# Mutating a minibinder against a bacterial DUF493 protein

A loop tyrosine, able both to pack against nonpolar groups and to form hydrogen bonds, marked the binding site on the target, a bacterial DUF493 domain-containing protein. The first helix of a 78-residue minibinder lay across it. All structures and binding effects described here were predicted by computer, and none was measured.

Target sequence: MSGGKKQKLHLEYPCLWVYKVIGADHDEMKSAVQEIIRDRQCKISLSRQSETAKYIAMNVELTVESESHRTALYEALKAHRAIKLVL

Starting binder: SEDYFEKIADLAIKSDNPKKIAAVLAAAFDDDGFYEKLYNLIKSGDKEKAKELIRKKGKDYSDEFIEDAYKSLKSLLQ

Structure prediction before any mutation:
């Protein structure tokens, strides 16, 4: 798992996790995140935008329940065409 | 007006194996000075300084991971 925080450390679940996602369109990215993560407590925020607005970066924060849950969400985000990169 | 975050993100997205570059981006996500330094060091071929910069941001990165990240970035810039 290359994206996200300190992948080599043991995590105690449940824990708060932040995915950082990059894409080209804020509304499409937000829709993608909402489709994949149906948690009402999920917080989505604009983090940064490249100077030309070619790339938009968003933070996606939620409580993950297990390693399997965290990994499954990572793979789903990575696979969605609105999400170009999951950090 | 150069956007070095955009330049490195663009390379990560175009890479066949973006995993290592994405991790470097994650580690320095809010550090704009980092991206400029890294881009210029790789472009000038200063391998050891570039790897040291990556190591500084990646607390638990192995030497192998750092080497692979450098090689991936250099390959895409050359």
């Amino acid at each position: 798992m290359s994206g996200g925080k300190k992948q080599k450390l043991h995590l105690e679940y449940p824990c708060l996790w932040v995915y950082k996602v990059i894409g080209a369109d804020h509304d499409e990215m937000k829709s993608a995140v909402q489709e994949i993560i149906r948690d009402r407590q999920c917080k989505i925020s604009l983090s940064r935008q490249s100077e030309t607005a070619k790339y938009i970066a968003m933070n996606v924060e939620l409580t993950v329940e297990s390693e399997s849950h965290r990994t499954a969400l990572y793979e789903a985000l990575k696979a969605h065409r609105a999400i170009k990169l999951v950090l | 007006s150069e956007d070095y975050f955009e330049k490195i993100a663009d390379l990560a997205i175009k890479s066949d194996n973006p995993k290592k570059i994405a991790a470097v981006l994650a580690a320095a996500f809010d550090d704009d000075g980092f991206y400029e330094k890294l881009y210029n060091l790789i472009k000038s071929g200063d391998k050891e300084k570039a790897k040291e910069l990556i190591r500084k941001k990646g607390k638990d990165y192995s030497d192998e991971f750092i080497e692979d990240a450098y090689k991936s970035l250099k390959s895409l810039l050359q």

That tyrosine was target Y55. Nearby, the binder's second helix covered the target's terminal L87, while binder F29 and D32 met target R48. Each variant was built on the best design so far, called the template, and compared with it.

## I13W and K19L

Predicted binding was far weaker with I13W and K19L. Binder I13, in helix 1, had packed against target Y55, K84 and L85, whereas K19, in helix 2, only grazed target M1 and S2. The variant could not be placed reliably on the target. Tryptophan may have been too bulky, but the two mutations were not tested separately.

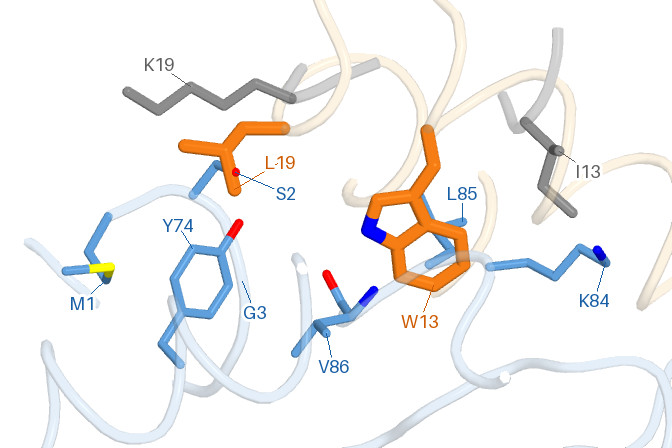
I13W and K19L overlaid on the template's pose near target M1, S2, K84 and L85, with old side chains gray, new ones orange and target residues blue. Dashes in these pictures mark polar contacts in a single prediction; the discussion ignores those that don't recur across predictions.

## L25S

The calculation disfavored L25S in helix 2. Leucine had rested against target L87, and the small, polar serine found no lasting partner. Binder F29 also lost its packing against target R48, and new contacts from binder F5 evidently did not compensate.

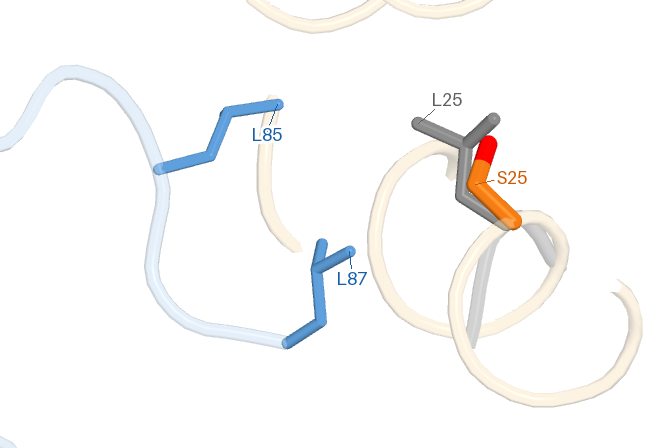
L25S beside target L85 and L87.

## I13Y and D32V

Together, I13Y and D32V were predicted to impair binding severely. The first put a large ring where isoleucine had fitted against target Y55, K84 and L85. The second removed the helix 3 carboxylate that paired with target R48. No dependable binding mode emerged, and either mutation could have been responsible.

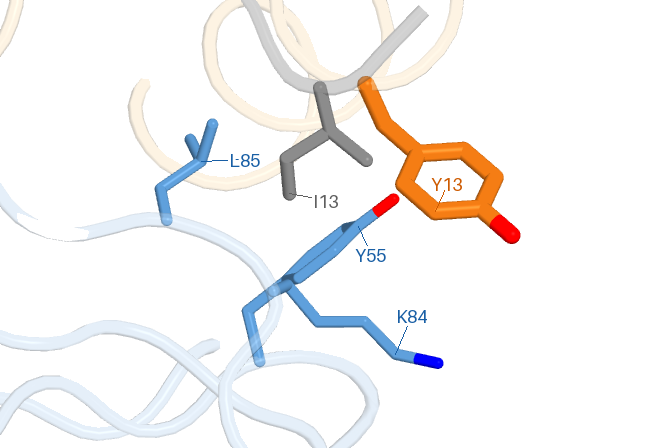
I13Y with target Y55, K84 and L85.

## F5W and A9V

The helix 1 pair F5W and A9V was predicted to improve binding, and this variant became the template. Binder F5 had packed only against target R48, while W5 also reached I22, S50, Y55 and A57. Binder V9 kept alanine's contact with target Y55 and added I22. The larger side chains probably filled spare room around the tyrosine, although neither could be credited alone.

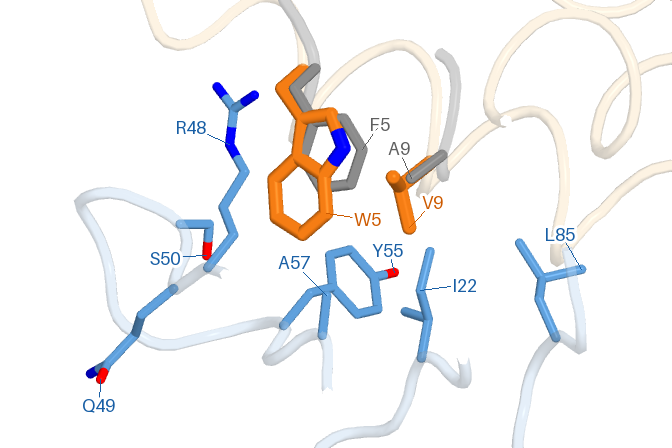
F5W and A9V among target I22, R48, S50, Y55 and A57.

## F65Y

F65Y, in helix 5, left predicted binding essentially unchanged and was not kept. Phenylalanine had touched target G3 and G4, and tyrosine retained only G4. Some helix 1 packing against target I22 and L85 also disappeared, apparently at little cost.

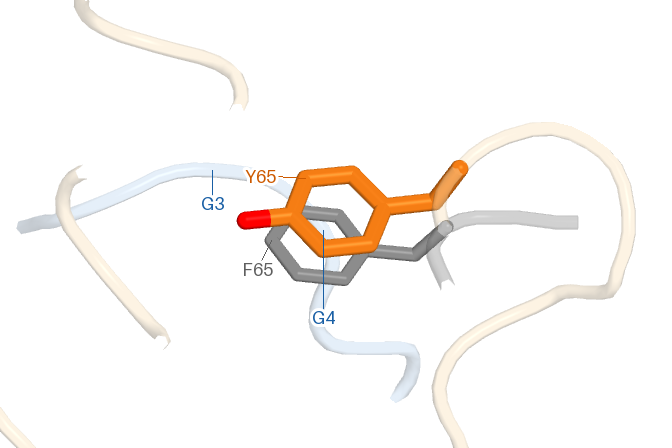
F65Y next to target G3 and G4.

## A23G

The calculation was indifferent to A23G, so the template stood. Neither alanine nor glycine at this helix 2 position made a persistent contact with the target, which plausibly explained why the methyl group was dispensable.

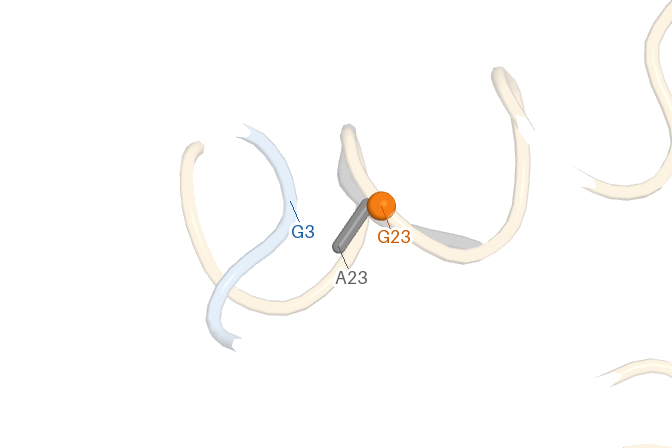
A23G near target G3.

## W5D

W5D was predicted to destabilize the complex greatly. Tryptophan had spanned target I22, R48, S50, Y55 and A57, and with aspartate the binder had no well-defined placement. A short, charged side chain presumably could not replace that broad packing surface, even with the target's positive R48 nearby.

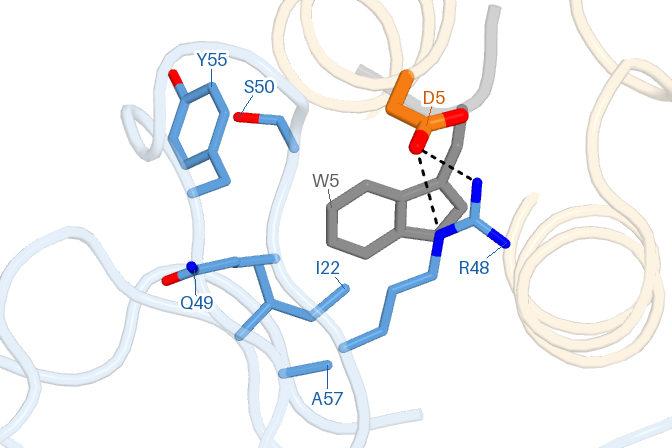
W5D with target I22, R48, S50, Y55 and A57.

## Y35N

The Y35N variant was predicted to bind worse. This helix 3 tyrosine had only brushed target R48, and asparagine made no consistent contact. Packing was lost elsewhere, including that of binder W5 against target I22 and binder A26 against target L87. The ring may therefore have helped by supporting the binder's own shape.

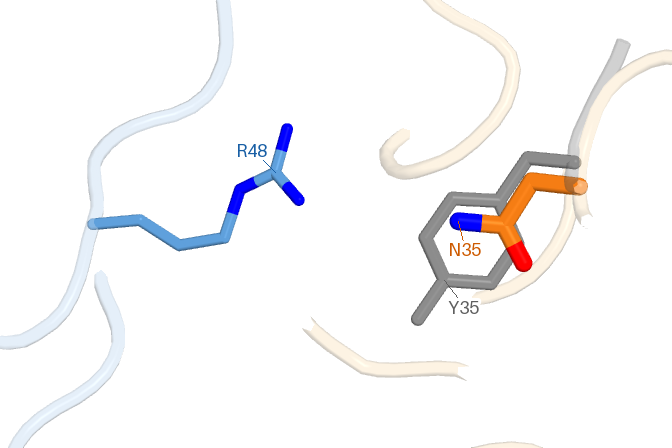
Y35N beside target R48.

## P18K

Predicted binding was stronger with P18K, which joined W5 and V9 in the template. The helix 2 proline had scarcely reached target L85, whereas lysine packed against it. Lysine carries a long hydrocarbon stretch before its charge, which likely suited the leucine. Contacts from binder Y61 and F65 to the target's N-terminal region were lost without cancelling the gain.

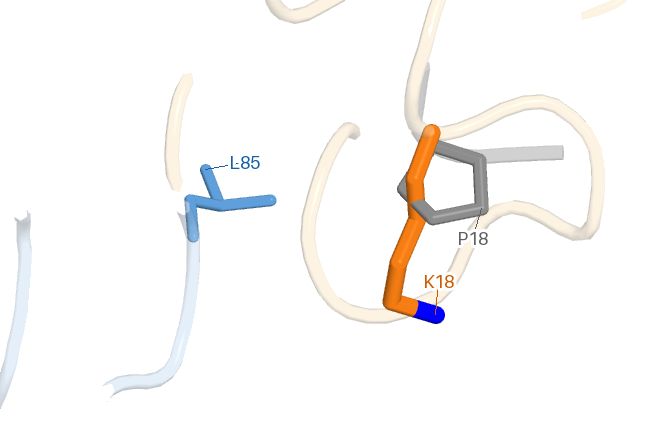
P18K next to target L85.

## I13D

I13D was predicted to impair binding. Aspartate formed a salt bridge with target K84 but gave up isoleucine's packing against Y55 and L85. Elsewhere, target R48 gained a salt bridge to binder D30 and lost its hydrogen bond to the backbone of binder F29. The new charge pairs seemed a poor exchange for the nonpolar contacts.

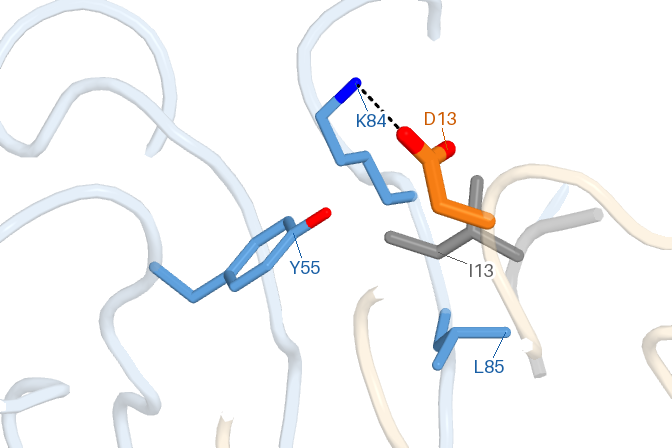
I13D among target Y55, K84 and L85.

## L25F

The calculation strongly disfavored L25F. Unlike leucine, phenylalanine did not settle against target L87, and binder A22 lost its contact with that residue too. Hydrophobicity alone appeared insufficient here, perhaps because the rigid ring did not fit the space.

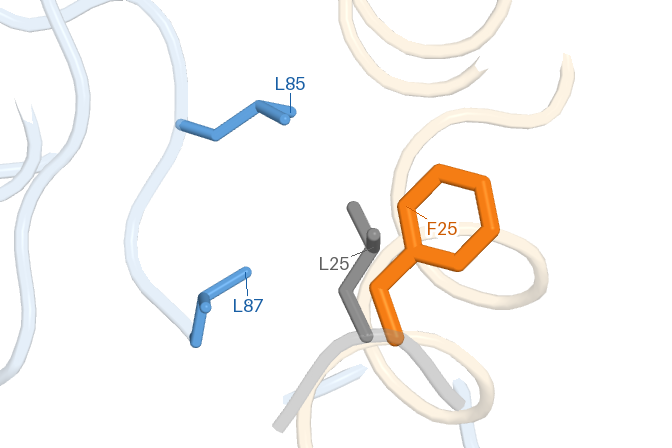
L25F with target L85 and L87.

## D30N

With D30N, in the loop after helix 2, predicted binding stayed about level, and the template kept its aspartate. D30 had made only glancing contact with target R48, while asparagine hydrogen-bonded to it. However, the backbone of binder F29 lost its own bond to R48, so one interaction may simply have replaced another.

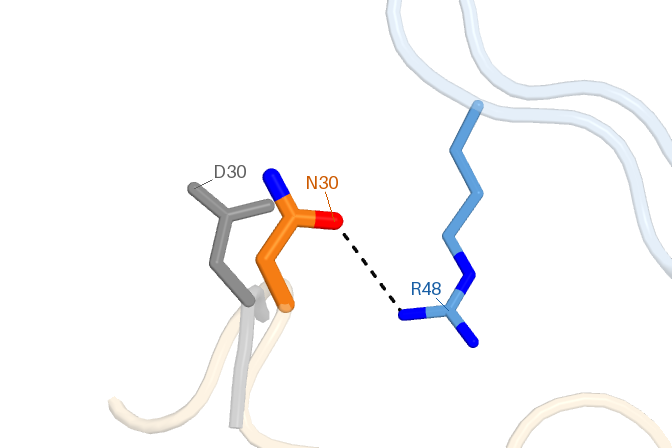
D30N near target R48.

## L25K

Predicted binding became much weaker with L25K. Leucine's contact with target L87 vanished, as did the packing of binder A22 against L87 and of binder A12 and K18 against target L85. A charge within this nonpolar patch probably disturbed its neighbors as well.

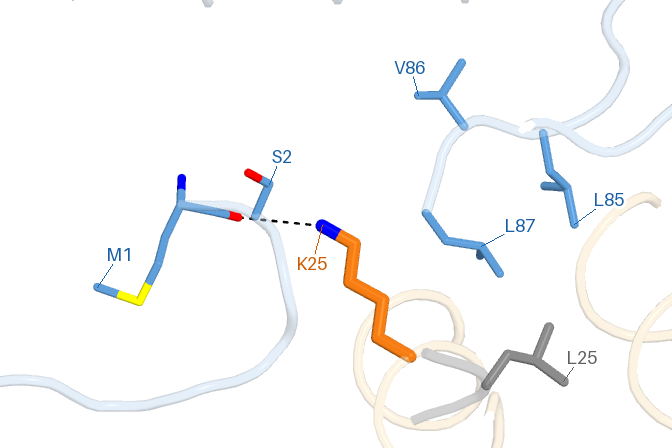
L25K with target L85, V86 and L87.

## L25I

L25I was predicted to stabilize the complex and was carried into the template. Isoleucine packed against target L87 just as leucine had, so the contacts did not explain the gain. Together with the serine, phenylalanine and lysine variants, it suggested a preference for a medium-sized aliphatic side chain.

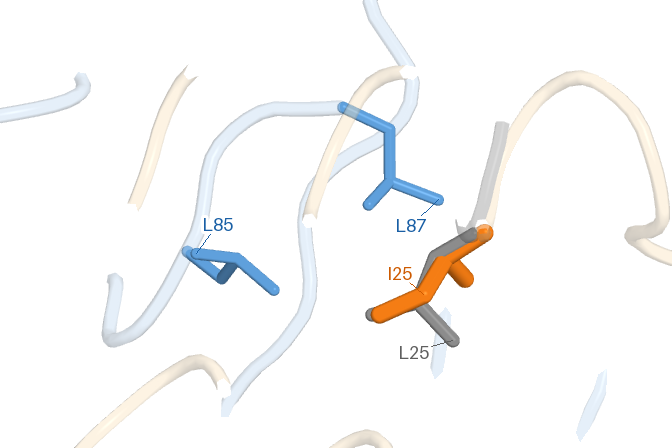
L25I beside target L85 and L87.

## D32V

On its own, D32V made no appreciable difference to predicted binding and was set aside. The salt bridge to target R48 disappeared, and valine formed no regular contact in its place. This pointed to I13Y as the likelier cause of the earlier pair's result, though the template had changed since then.

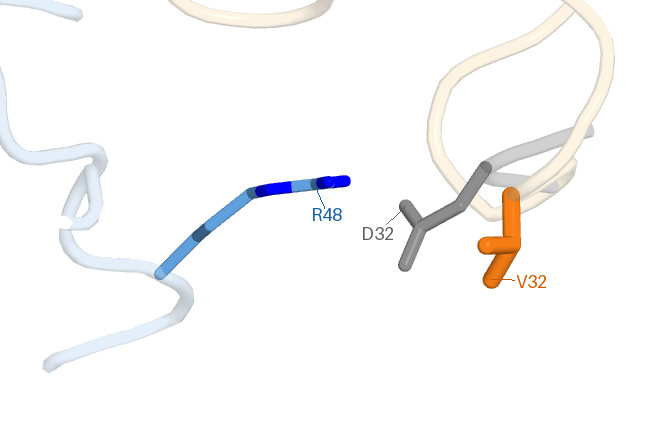
D32V next to target R48.

## V9D

The V9D variant was predicted to bind far worse. Valine had nestled against target I22 and Y55, and with aspartate no reliable model of the complex was obtained. Stripping water from a carboxylate to bury it against those side chains was probably too costly.

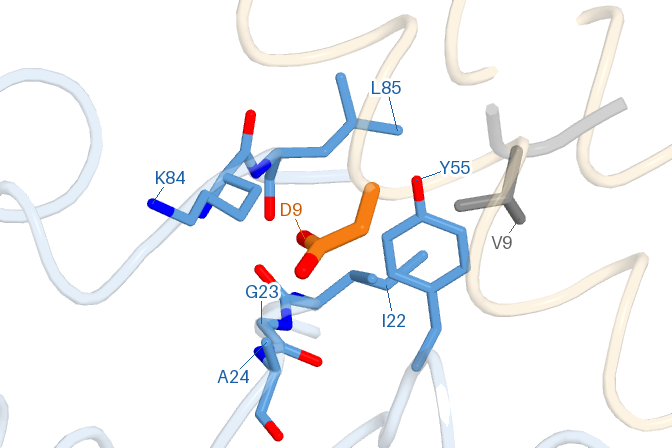
V9D overlaid on the template's pose near target I22, Y55 and L85.

## What the target wants from a binder

The best design combined F5W, A9V, P18K and L25I. It was predicted to bind far better than the starting binder, with a confidently modelled interface.

Final binder: SEDYWEKIVDLAIKSDNKKKIAAVIAAAFDDDGFYEKLYNLIKSGDKEKAKELIRKKGKDYSDEFIEDAYKSLKSLLQ

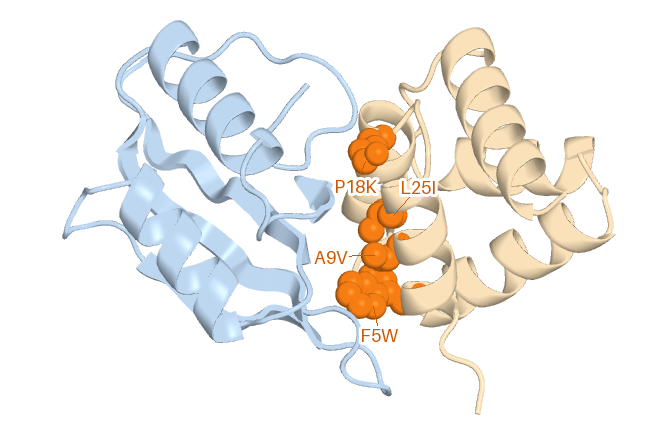
The final complex, with the target pale blue, the binder pale orange and the side chains from F5W, A9V, P18K and L25I as orange spheres.

The predictions favored closely fitted nonpolar packing around target I22, Y55, L85 and L87. On the binder, that meant tryptophan at position 5 together with valine at 9, isoleucine at 13, and a medium-sized aliphatic residue, preferably isoleucine, at 25. Lysine was preferred to proline at 18, where it reached target L85.

Around this core, binder E6 hydrogen-bonded to target S50 and T52, binder D10 engaged target K54 and Y55, and binder F29 lay against target K20, R48, A57 and L87. These binder residues were never mutated, so their importance remained untested.

The calculation disfavored aspartate at binder positions 5, 9 and 13, and serine, lysine or phenylalanine at 25. It also disfavored replacing Y35 with asparagine and, less certainly, placing large rings at 13. Adding or removing a polar link to target R48 from position 30 or 32 mattered little, so preserving the nonpolar fit appeared to be the better route to stronger predicted binding.